The binder covers a surface of a bacterial GrpB family protein made up of a helix, the loop and strand that follow it, and neighbouring charged residues from later in the chain. It is a 113-residue nanobody (VHH), and its residues are numbered sequentially rather than by an antibody convention. All structures and binding outcomes described here come from computation, not from experiment.

Target sequence: MPRIIALTDYDPAWPGKYEQEARQIASIFGDQMISIHHIGSTAIPDIRAKPIIDIMVVVRELEKVEQFNPPMISLGYTPRGEMGIPGRRYFRKDTQEVRSHHVHVYQLGHKAIQTQLNFRDYLRAHPAKALAYSQLKSELARKFRTDPERYTESKTDFILEINRLAAIWRDQDS

Starting nanobody sequence: QVQLVESGGGLVQPGRSLRLSCAASGYTLSDDITAWYRQAPGKQRELVASINLLGYTYYADSVKGRFTISRDNGKNTVYLQMNSLKPEDTAVYYCNVQFIDYWGQGTQVTVSS

Folding the sequences together gives this model.
């Protein structure tokens, strides 16, 4: 079956789903886990998103993350290595054959950590920008319903601009 | 309703000590990761120390050996003991719990002669 871009309205249950999963992941990663965060569109209230919970884990030593593959598999995840982002370990979880969670593991100091947290925090603080992003995604999901590559590609300029604004905003919030 | 209340900040001379407290109500700190962050004027907020639900701790290199994070489950409170304070430690210190991404109001620490 071709992969379809299906957005839903914000679900107030998403923070609870993150919390529940984060507790289990924290128990697995033990002393390697420095921090854990809800990221991505489901971490931003009142915007439309694919109902996939994106979780970021910050660890001390990336090379030790594969040691956690067996318990992550037992939790229902498939390890995917870097999946195109150097310095990441990526895990995906399907619930009832539907993608439900993504886990992104980075070593402390990786640039993606601050970039993704800034993106989330900026949109949380700027409802007009969050609404604009939500409307863009809805428009692109209609246009590229069965073309996930074009959908993702077409969002890139907006995401990069938000990343730029978020970094400036974060520096001024001192 | 969840509340995180930081206390224990103040103005101190270099070399002295302070103990920060993060007292929680409506939420059990031993069920989450509690982190202390700090933000100095003109700098980005940085992670200083954390303690997870299993008791494992993390410390930023700039504070290792001087700061100690601990948790008192009976008082539902996380502490940051800050010894040998330096002017570079001057910042607003924030308490955060990560599974629900909730932040306290912050407490000012100023280290100056």
């Amino acid at each position: 079956m071709p992969r379809i871009i299906a957005l839903t309205d914000y679900d107030p249950a998403w923070p609870g789903k993150y919390e529940q999963e984060a507790r289990q992941i924290a128990s697995i990663f033990g002393d390697q886990m420095i921090s854990i965060h809800h990221i991505g569109s489901t971490a931003i209230p009142d915007i439309r998103a694919k109902p996939i919970i994106d979780i970021m884990v910050v660890v001390r030593e990336l090379e030790k993350v594969e040691q956690f593959n067996p318990p992550m598999i037992s939790l229902g995840y498939t390890p995917r290595g870097e999946m195109g982002i150097p310095g990441r370990r990526y895990f995906r979880k399907d619930t009832q054959e539907v993608r439900s969670h993504h886990v992104h593991v980075y070593q402390l100091g990786h640039k993606a950590i601050q970039t993704q947290l800034n993106f989330r925090d900026y949109l949380r603080a700027h409802p007009a920008k969050a609404l604009a992003y939500s409307q863009l995604k809805s428009e692109l999901a209609r246009k590229f319903r069965t073309d996930p590559e074009r959908y993702t590609e077409s969002k890139t300029d907006f995401i990069l601009e938000i990343n730029r604004l978020a970094a400036i905003w974060r520096d001024q919030d001192s | 309703q969840v509340q995180l209340v930081e206390s224990g900040g103040g103005l101190v001379q270099p070399g002295r000590s302070l103990r920060l407290s993060c007292a929680a109500s409506g939420y059990t700190l031993s069920d989450d990761i509690t982190a202390w962050y700090r933000q100095a004027p003109g700098k980005q907020r940085e992670l200083v120390a954390s303690i997870n639900l299993l008791g494992y701790t993390y410390y930023a290199d700039s504070v290792k050996g001087r700061f100690t994070i601990s948790r008192d489950n009976g008082k539902n409170t996380v502490y940051l003991q800050m010894n040998s304070l330096k002017p570079e430690d001057t910042a607003v210190y924030y308490c955060n719990v990560q599974f629900i991404d909730y932040w306290g109001q912050g407490t000012q620490v100023t280290v100056s002669s």

In the starting model, CDR3 lies against the target's Y18–A26 helix and the adjoining strand at S35 and I36, and binder D101 forms salt bridges with target R120 and R124. CDR1 reaches target R23 and M33. CDR2 covers target G30, D31, I34, R60 and L108, while framework residues meet the target's C-terminal end. Each step mutates the current lead, initially the starting design, and is compared with it.

## Step 1: Y58K

Y58K, in CDR2, is predicted to be strongly deleterious. The original tyrosine rests against target I34, R60 and L108, whereas the lysine variant cannot be placed reliably on the target, so its contacts are unknown. Losing a ring from a partly hydrophobic patch and bringing a positive charge near target R60 are both plausible causes. The starting design remains the current lead.

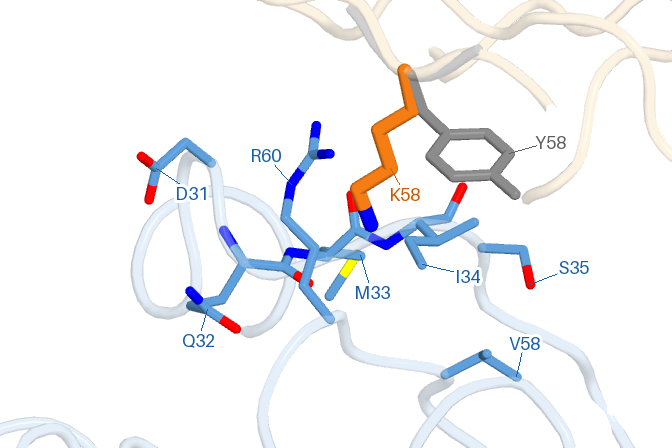
Y58K is overlaid on the earlier design's pose near target M33, I34 and R60, with the old side chain in gray, the new one in orange and target residues in blue. These views use one predicted model apiece and draw its polar contacts as dashes; only those that persist from model to model count as bonds in the text.

## Step 2: L54N

The CDR2 mutation L54N is predicted to be beneficial. The leucine only grazes target G30, and the asparagine has no persistent contact with the target. Binder Y56 also loses its contact with G30. These changes do not explain the gain, although a polar side chain may suit an exposed loop position better than a leucine with little to bury against. L54N is carried forward.

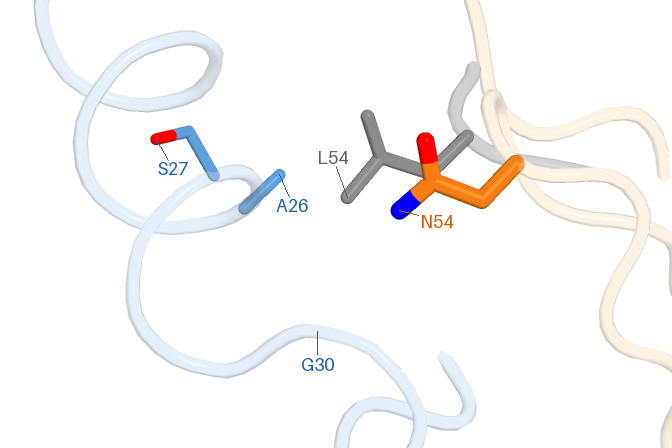
L54N is shown with target A26, S27 and G30.

## Step 3: I33Y/Q98S

Together, I33Y in CDR1 and Q98S in CDR3 are predicted to be deleterious. Binder I33 contacts only target M33; the tyrosine also reaches A26 and I34 and hydrogen-bonds to the G30 backbone. At binder position 98, serine keeps the main-chain hydrogen bond to target Y18 and touches I36, but loses glutamine's packing against S35 and its hydrogen bond to the I36 backbone.

The ring may crowd its site, or the serine may cover too little of the strand, and this step cannot separate the two effects. Neither mutation is kept.

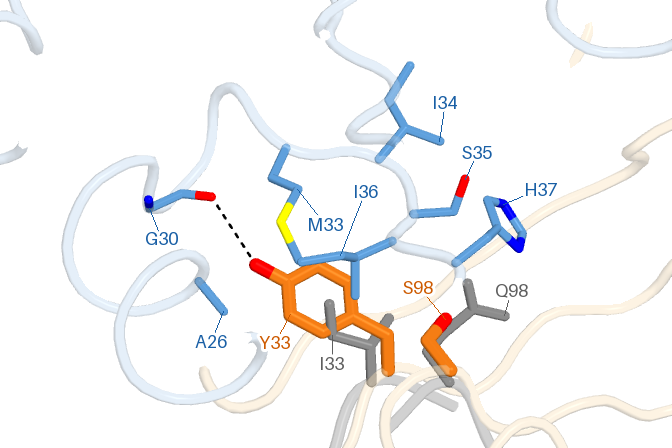
I33Y and Q98S are shown with target A26, G30 and the M33–H37 segment.

## Step 4: I100V

Shortening a CDR3 side chain with I100V is predicted to be neutral. Both isoleucine and valine lie against target E19, which suggests that the extra carbon of isoleucine adds little at this charged part of the helix. The current lead retains I100.

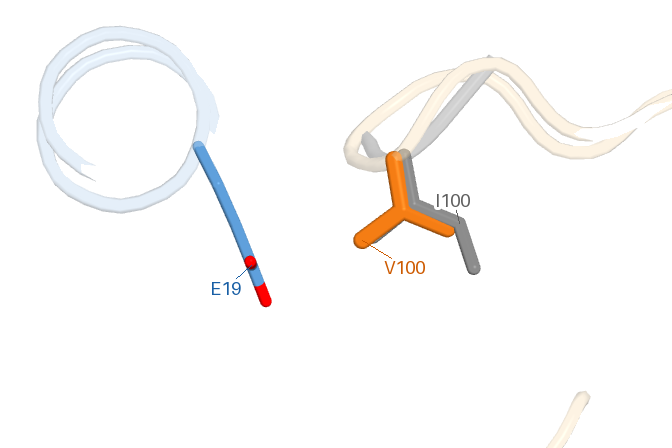
I100V is shown beside target E19.

## Step 5: Y56G

For Y56G in CDR2, the predicted effect is neutral. The tyrosine leans against target D31, while glycine makes only marginal contact with it, and binder N52 gains a hydrogen bond to the same aspartate. The ring therefore appears dispensable, or its loss is offset by the new polar contact. The mutation is not adopted.

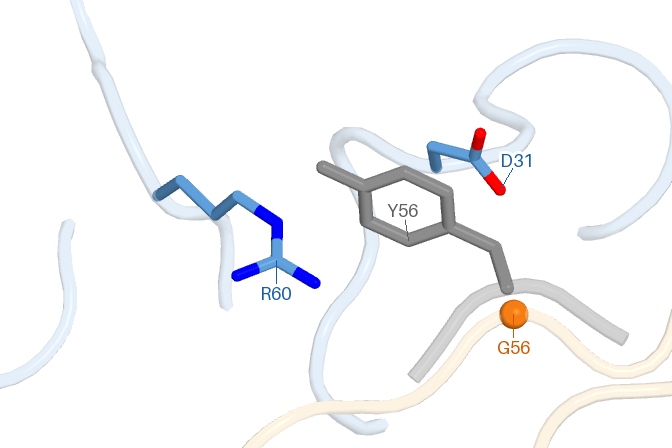
Y56G is shown with target D31 and R60.

## Step 6: Y56S

At the same position, Y56S is predicted to be beneficial. Serine replaces the ring's contact with target D31 by a hydrogen bond, and binder N54, introduced in step 2, now hydrogen-bonds to D31 as well.

A carboxylate is generally better matched by hydrogen-bond donors than by an aromatic face. Because glycine removes the ring without a gain, the improvement probably depends on the serine hydroxyl and the arrangement it allows with N54. The current lead now carries L54N/Y56S.

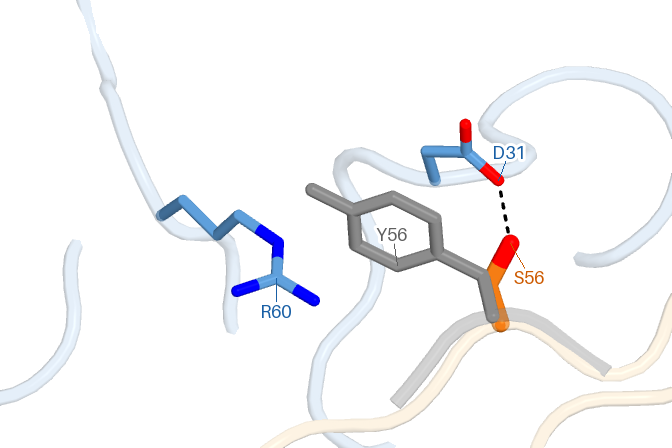
Y56S is shown with target D31 and R60.

## Step 7: Y58F

Y58F is predicted to be neutral. Phenylalanine preserves the tyrosine's contacts with target I34, R60 and L108, implying that the ring does the work here and the hydroxyl is optional. The current lead is unchanged.

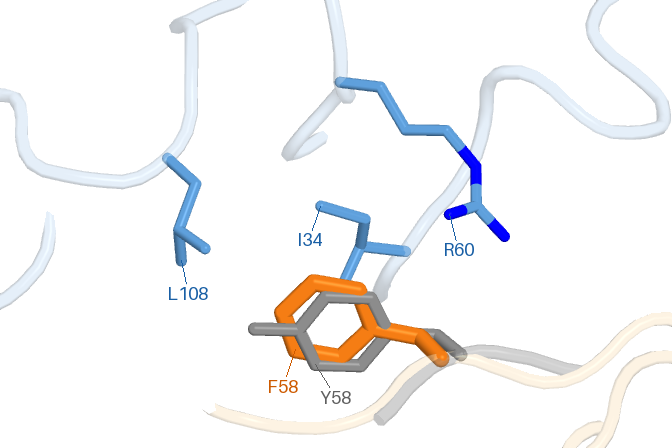
Y58F is shown with target I34, R60 and L108.

## Step 8: F99I

A neutral outcome is predicted for F99I in CDR3. The phenylalanine sits against target A22, R23, A26 and I36; isoleucine gives up A26, keeps the others and reaches E19. Elsewhere, binder S56 gains packing against target D31, while the hydrogen bonds from binder S50 to the target I34 backbone and from binder Q98 to target Y18 are lost.

A branched aliphatic side chain thus seems able to fill the site between helix and strand, with gains and losses roughly balancing. F99 stays.

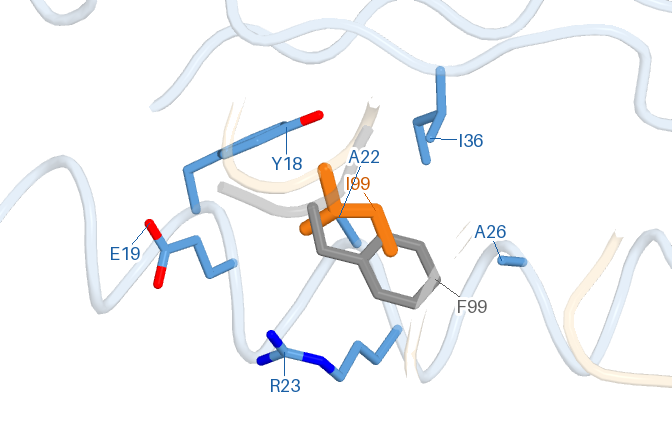
F99I is shown with target E19, A22, R23, A26 and I36.

## Step 9: T57S

The conservative CDR2 mutation T57S is predicted to be neutral. Binder residue 57 hydrogen-bonds to target R60 through its main chain both before and after the change, which probably explains why removing a side-chain methyl group matters so little. The current lead keeps threonine.

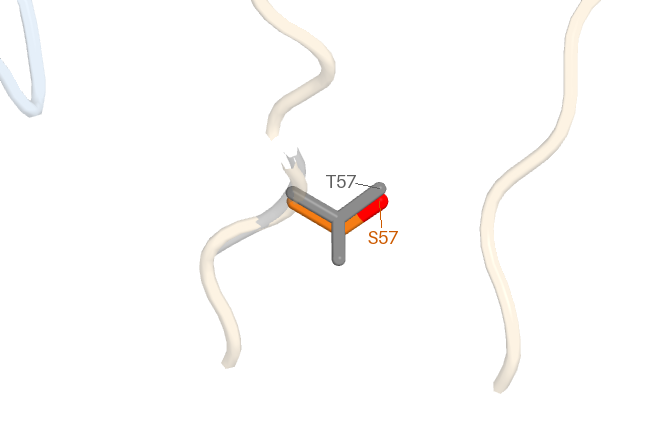
T57S is shown alone, with no target residue near enough to be drawn.

## Step 10: Y58N/F99L

Combining Y58N with F99L is predicted to be deleterious. Binder N58 still touches target I34 and R60 and adds hydrogen bonds to R60 and the M33 backbone, but no longer reaches L108. Binder L99 retains target A22 and R23 while losing A26 and I36.

The changes spread beyond the mutated sites. Binder L47 and S56 gain packing against target I34 and D31, respectively. Binder Y27 and N54 lose their respective hydrogen bonds to target R23 and D31, and binder I100 separates from target E19. Reduced hydrophobic coverage is a likely cause, but neither mutation can be singled out from this pair. Both are discarded.

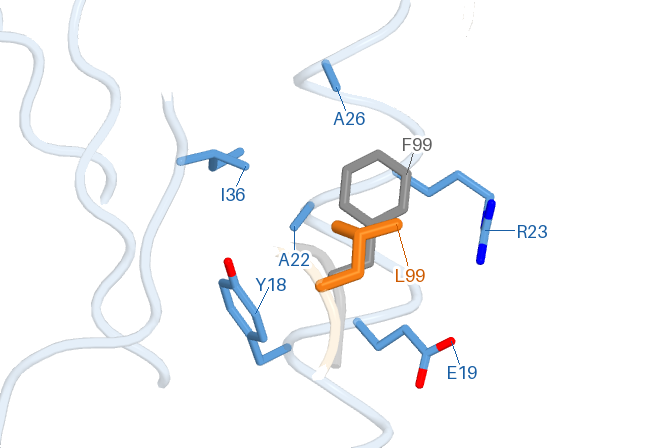
The F99L part of the double mutant is shown with target A22, R23, A26 and I36.

## Step 11: D31Y/N52D

D31Y in CDR1, paired with N52D in CDR2, is predicted to be strongly deleterious. In the current lead, the main chain of binder D31 hydrogen-bonds to target R23, and binder N52 hydrogen-bonds to the target G30 backbone. The variant yields no trustworthy model of the complex.

Aspartate at binder position 52 lacks asparagine's amide donor and could repel target D31. Tyrosine at binder position 31 adds bulk and removes a negative charge near target R23. Either or both could be responsible, and neither is retained.

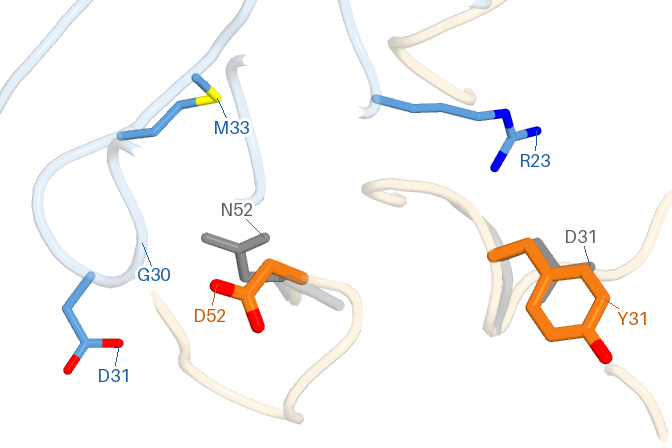
D31Y and N52D are overlaid on the earlier design's pose near target R23, G30, D31 and M33.

## Step 12: Y27W

Enlarging a CDR1 aromatic residue with Y27W is predicted to be neutral. The tyrosine hydrogen-bonds to target R23, whereas tryptophan only brushes E19 and R23. That hydrogen bond apparently contributes little, perhaps because water competes for it. Y27 remains in the current lead.

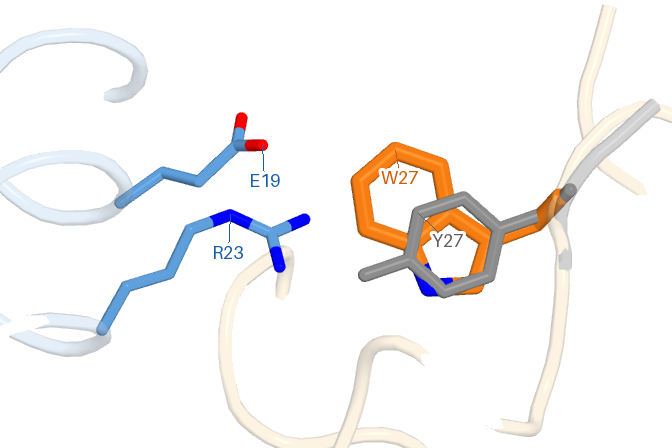
Y27W is shown with target E19 and R23.

## Step 13: L53P

The prediction for L53P, in CDR2, is neutral. Neither leucine nor proline maintains contact with the target. The hydrogen bond from binder S50 to the target I34 backbone disappears, possibly because proline adjusts the loop, but as in step 8 its loss brings no net penalty. The mutation is not carried forward.

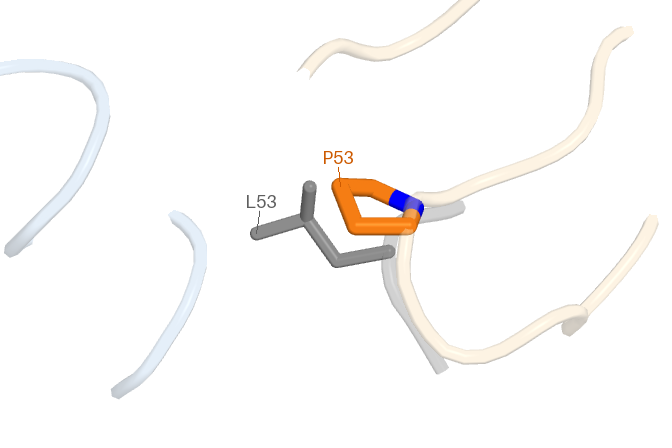
L53P is shown without target residues, as none lies close enough.

## Step 14: I33F

I33F is predicted to be deleterious. Phenylalanine contacts target M33, as isoleucine does, but binder S50 and N52 lose their hydrogen bonds to the backbones of target I34 and G30, respectively. Framework residue Q39 of the binder gains a contact with target S174.

The larger ring may push CDR2 away from the target backbone. Tyrosine at this position is also part of the deleterious pair in step 3, consistent with a preference for a compact side chain. I33 is retained.

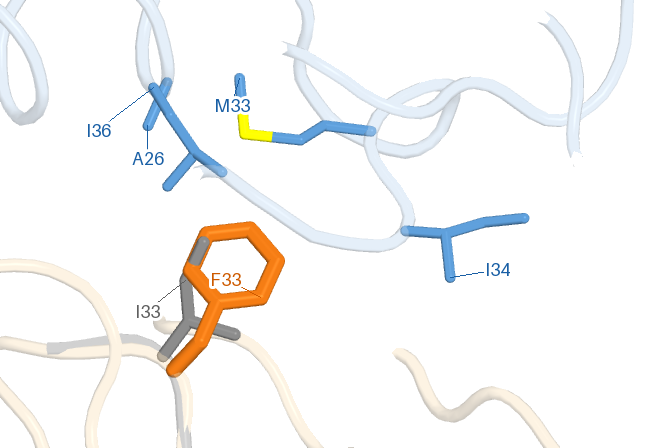
I33F is shown with target A26, M33, I34 and I36.

## Step 15: Y58F/Q98M

The pair Y58F/Q98M is predicted to be beneficial. Binder F58 remains against target I34 and L108, although it no longer touches R60. Binder M98 keeps the main-chain hydrogen bond to target Y18 and the contact with S35, and exchanges glutamine's hydrogen bond to the I36 backbone for packing against that residue.

Since Y58F alone is neutral on the same background in step 7, the gain most likely comes from Q98M, though the two may cooperate. Methionine has a reach similar to glutamine's and may cover the strand without the cost of burying a polar amide. Both mutations enter the current lead.

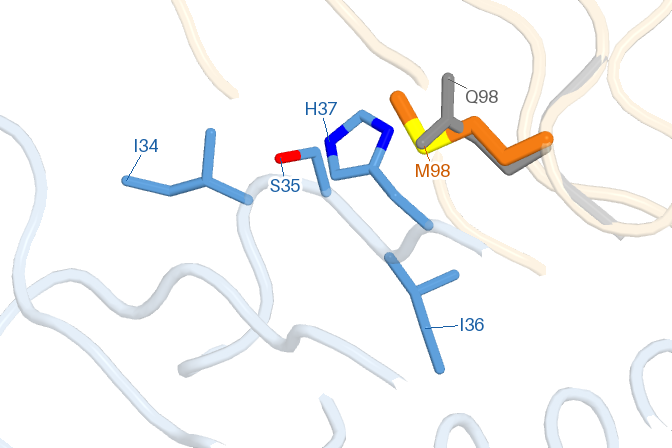
The Q98M part of the double mutant is shown with target I34, S35, I36 and H37.

## Step 16: F58N

On this background, F58N is predicted to be deleterious. Asparagine keeps contact with target I34 and forms hydrogen bonds to R60 and the M33 backbone, but loses L108. The new polar contacts evidently fail to compensate for the ring. This also suggests that N58 contributes to the decline in step 10. The current lead keeps F58.

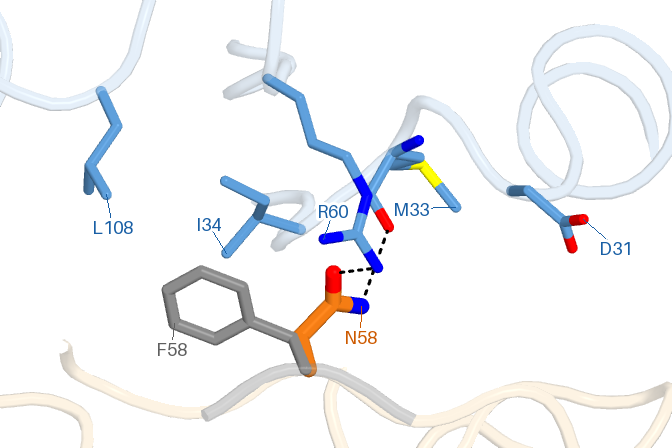
F58N is shown with target M33, I34, R60 and L108.

## Step 17: F58M

A deleterious effect is predicted for F58M. Phenylalanine spans target I34 and L108, while methionine contacts only I34. A new hydrogen bond from binder Q39 to the target R170 backbone does not make up the difference. Hydrophobicity alone therefore seems insufficient, and the broad, rigid ring probably matters. F58 is retained.

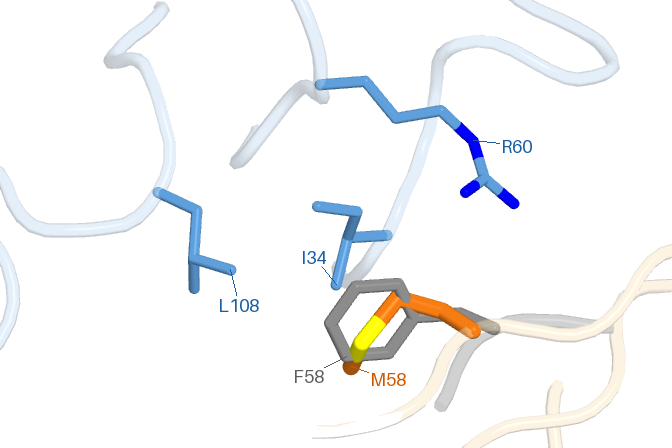
F58M is shown with target I34, R60 and L108.

## Final design

The best design is the lead from step 15, carrying L54N/Y56S/Y58F/Q98M. It is predicted to bind much better than the starting nanobody, and its interface is modelled with confidence.

Final nanobody sequence: QVQLVESGGGLVQPGRSLRLSCAASGYTLSDDITAWYRQAPGKQRELVASINLNGSTFYADSVKGRFTISRDNGKNTVYLQMNSLKPEDTAVYYCNVMFIDYWGQGTQVTVSS

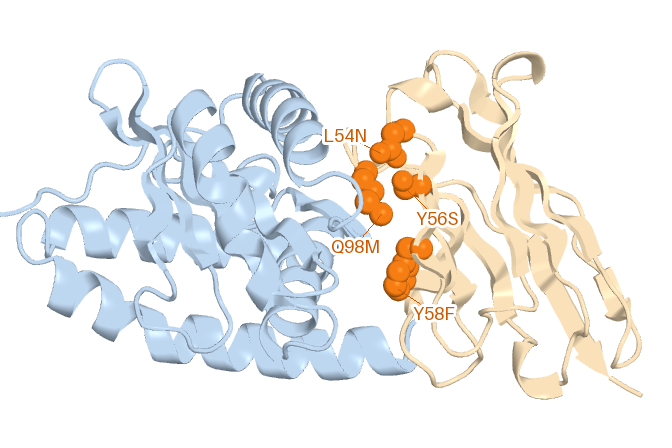
The final complex is shown with the target in pale blue, the binder in pale orange and the side chains that differ from the start as orange spheres.

## What the target wants from a binder

The predictions favor hydrophobic coverage of the target's strand and its surroundings. Binder position 58 needs an aromatic ring, tyrosine or phenylalanine, spanning target I34 and L108. Methionine suits binder position 98, over target S35 and I36. Binder position 99 accepts phenylalanine or isoleucine, both of which link the target helix to I36, and a compact isoleucine suits binder position 33 against target M33.

At the target's G30–D31 loop, the models favor small, uncharged hydrogen-bond donors, with N54 and S56 engaging the aspartate and N52 the neighbouring backbone. The salt bridges from binder D101 to target R120 and R124 persist in the final model, but their importance is untested. Binder positions 27, 53, 57 and 100 each tolerate the one substitution tried.

The predictions argue against lysine, asparagine or methionine at binder position 58, an aromatic ring at position 33, and the D31Y/N52D combination. They also suggest that added hydrogen bonds do not justify giving up well-fitted aromatic packing on this surface.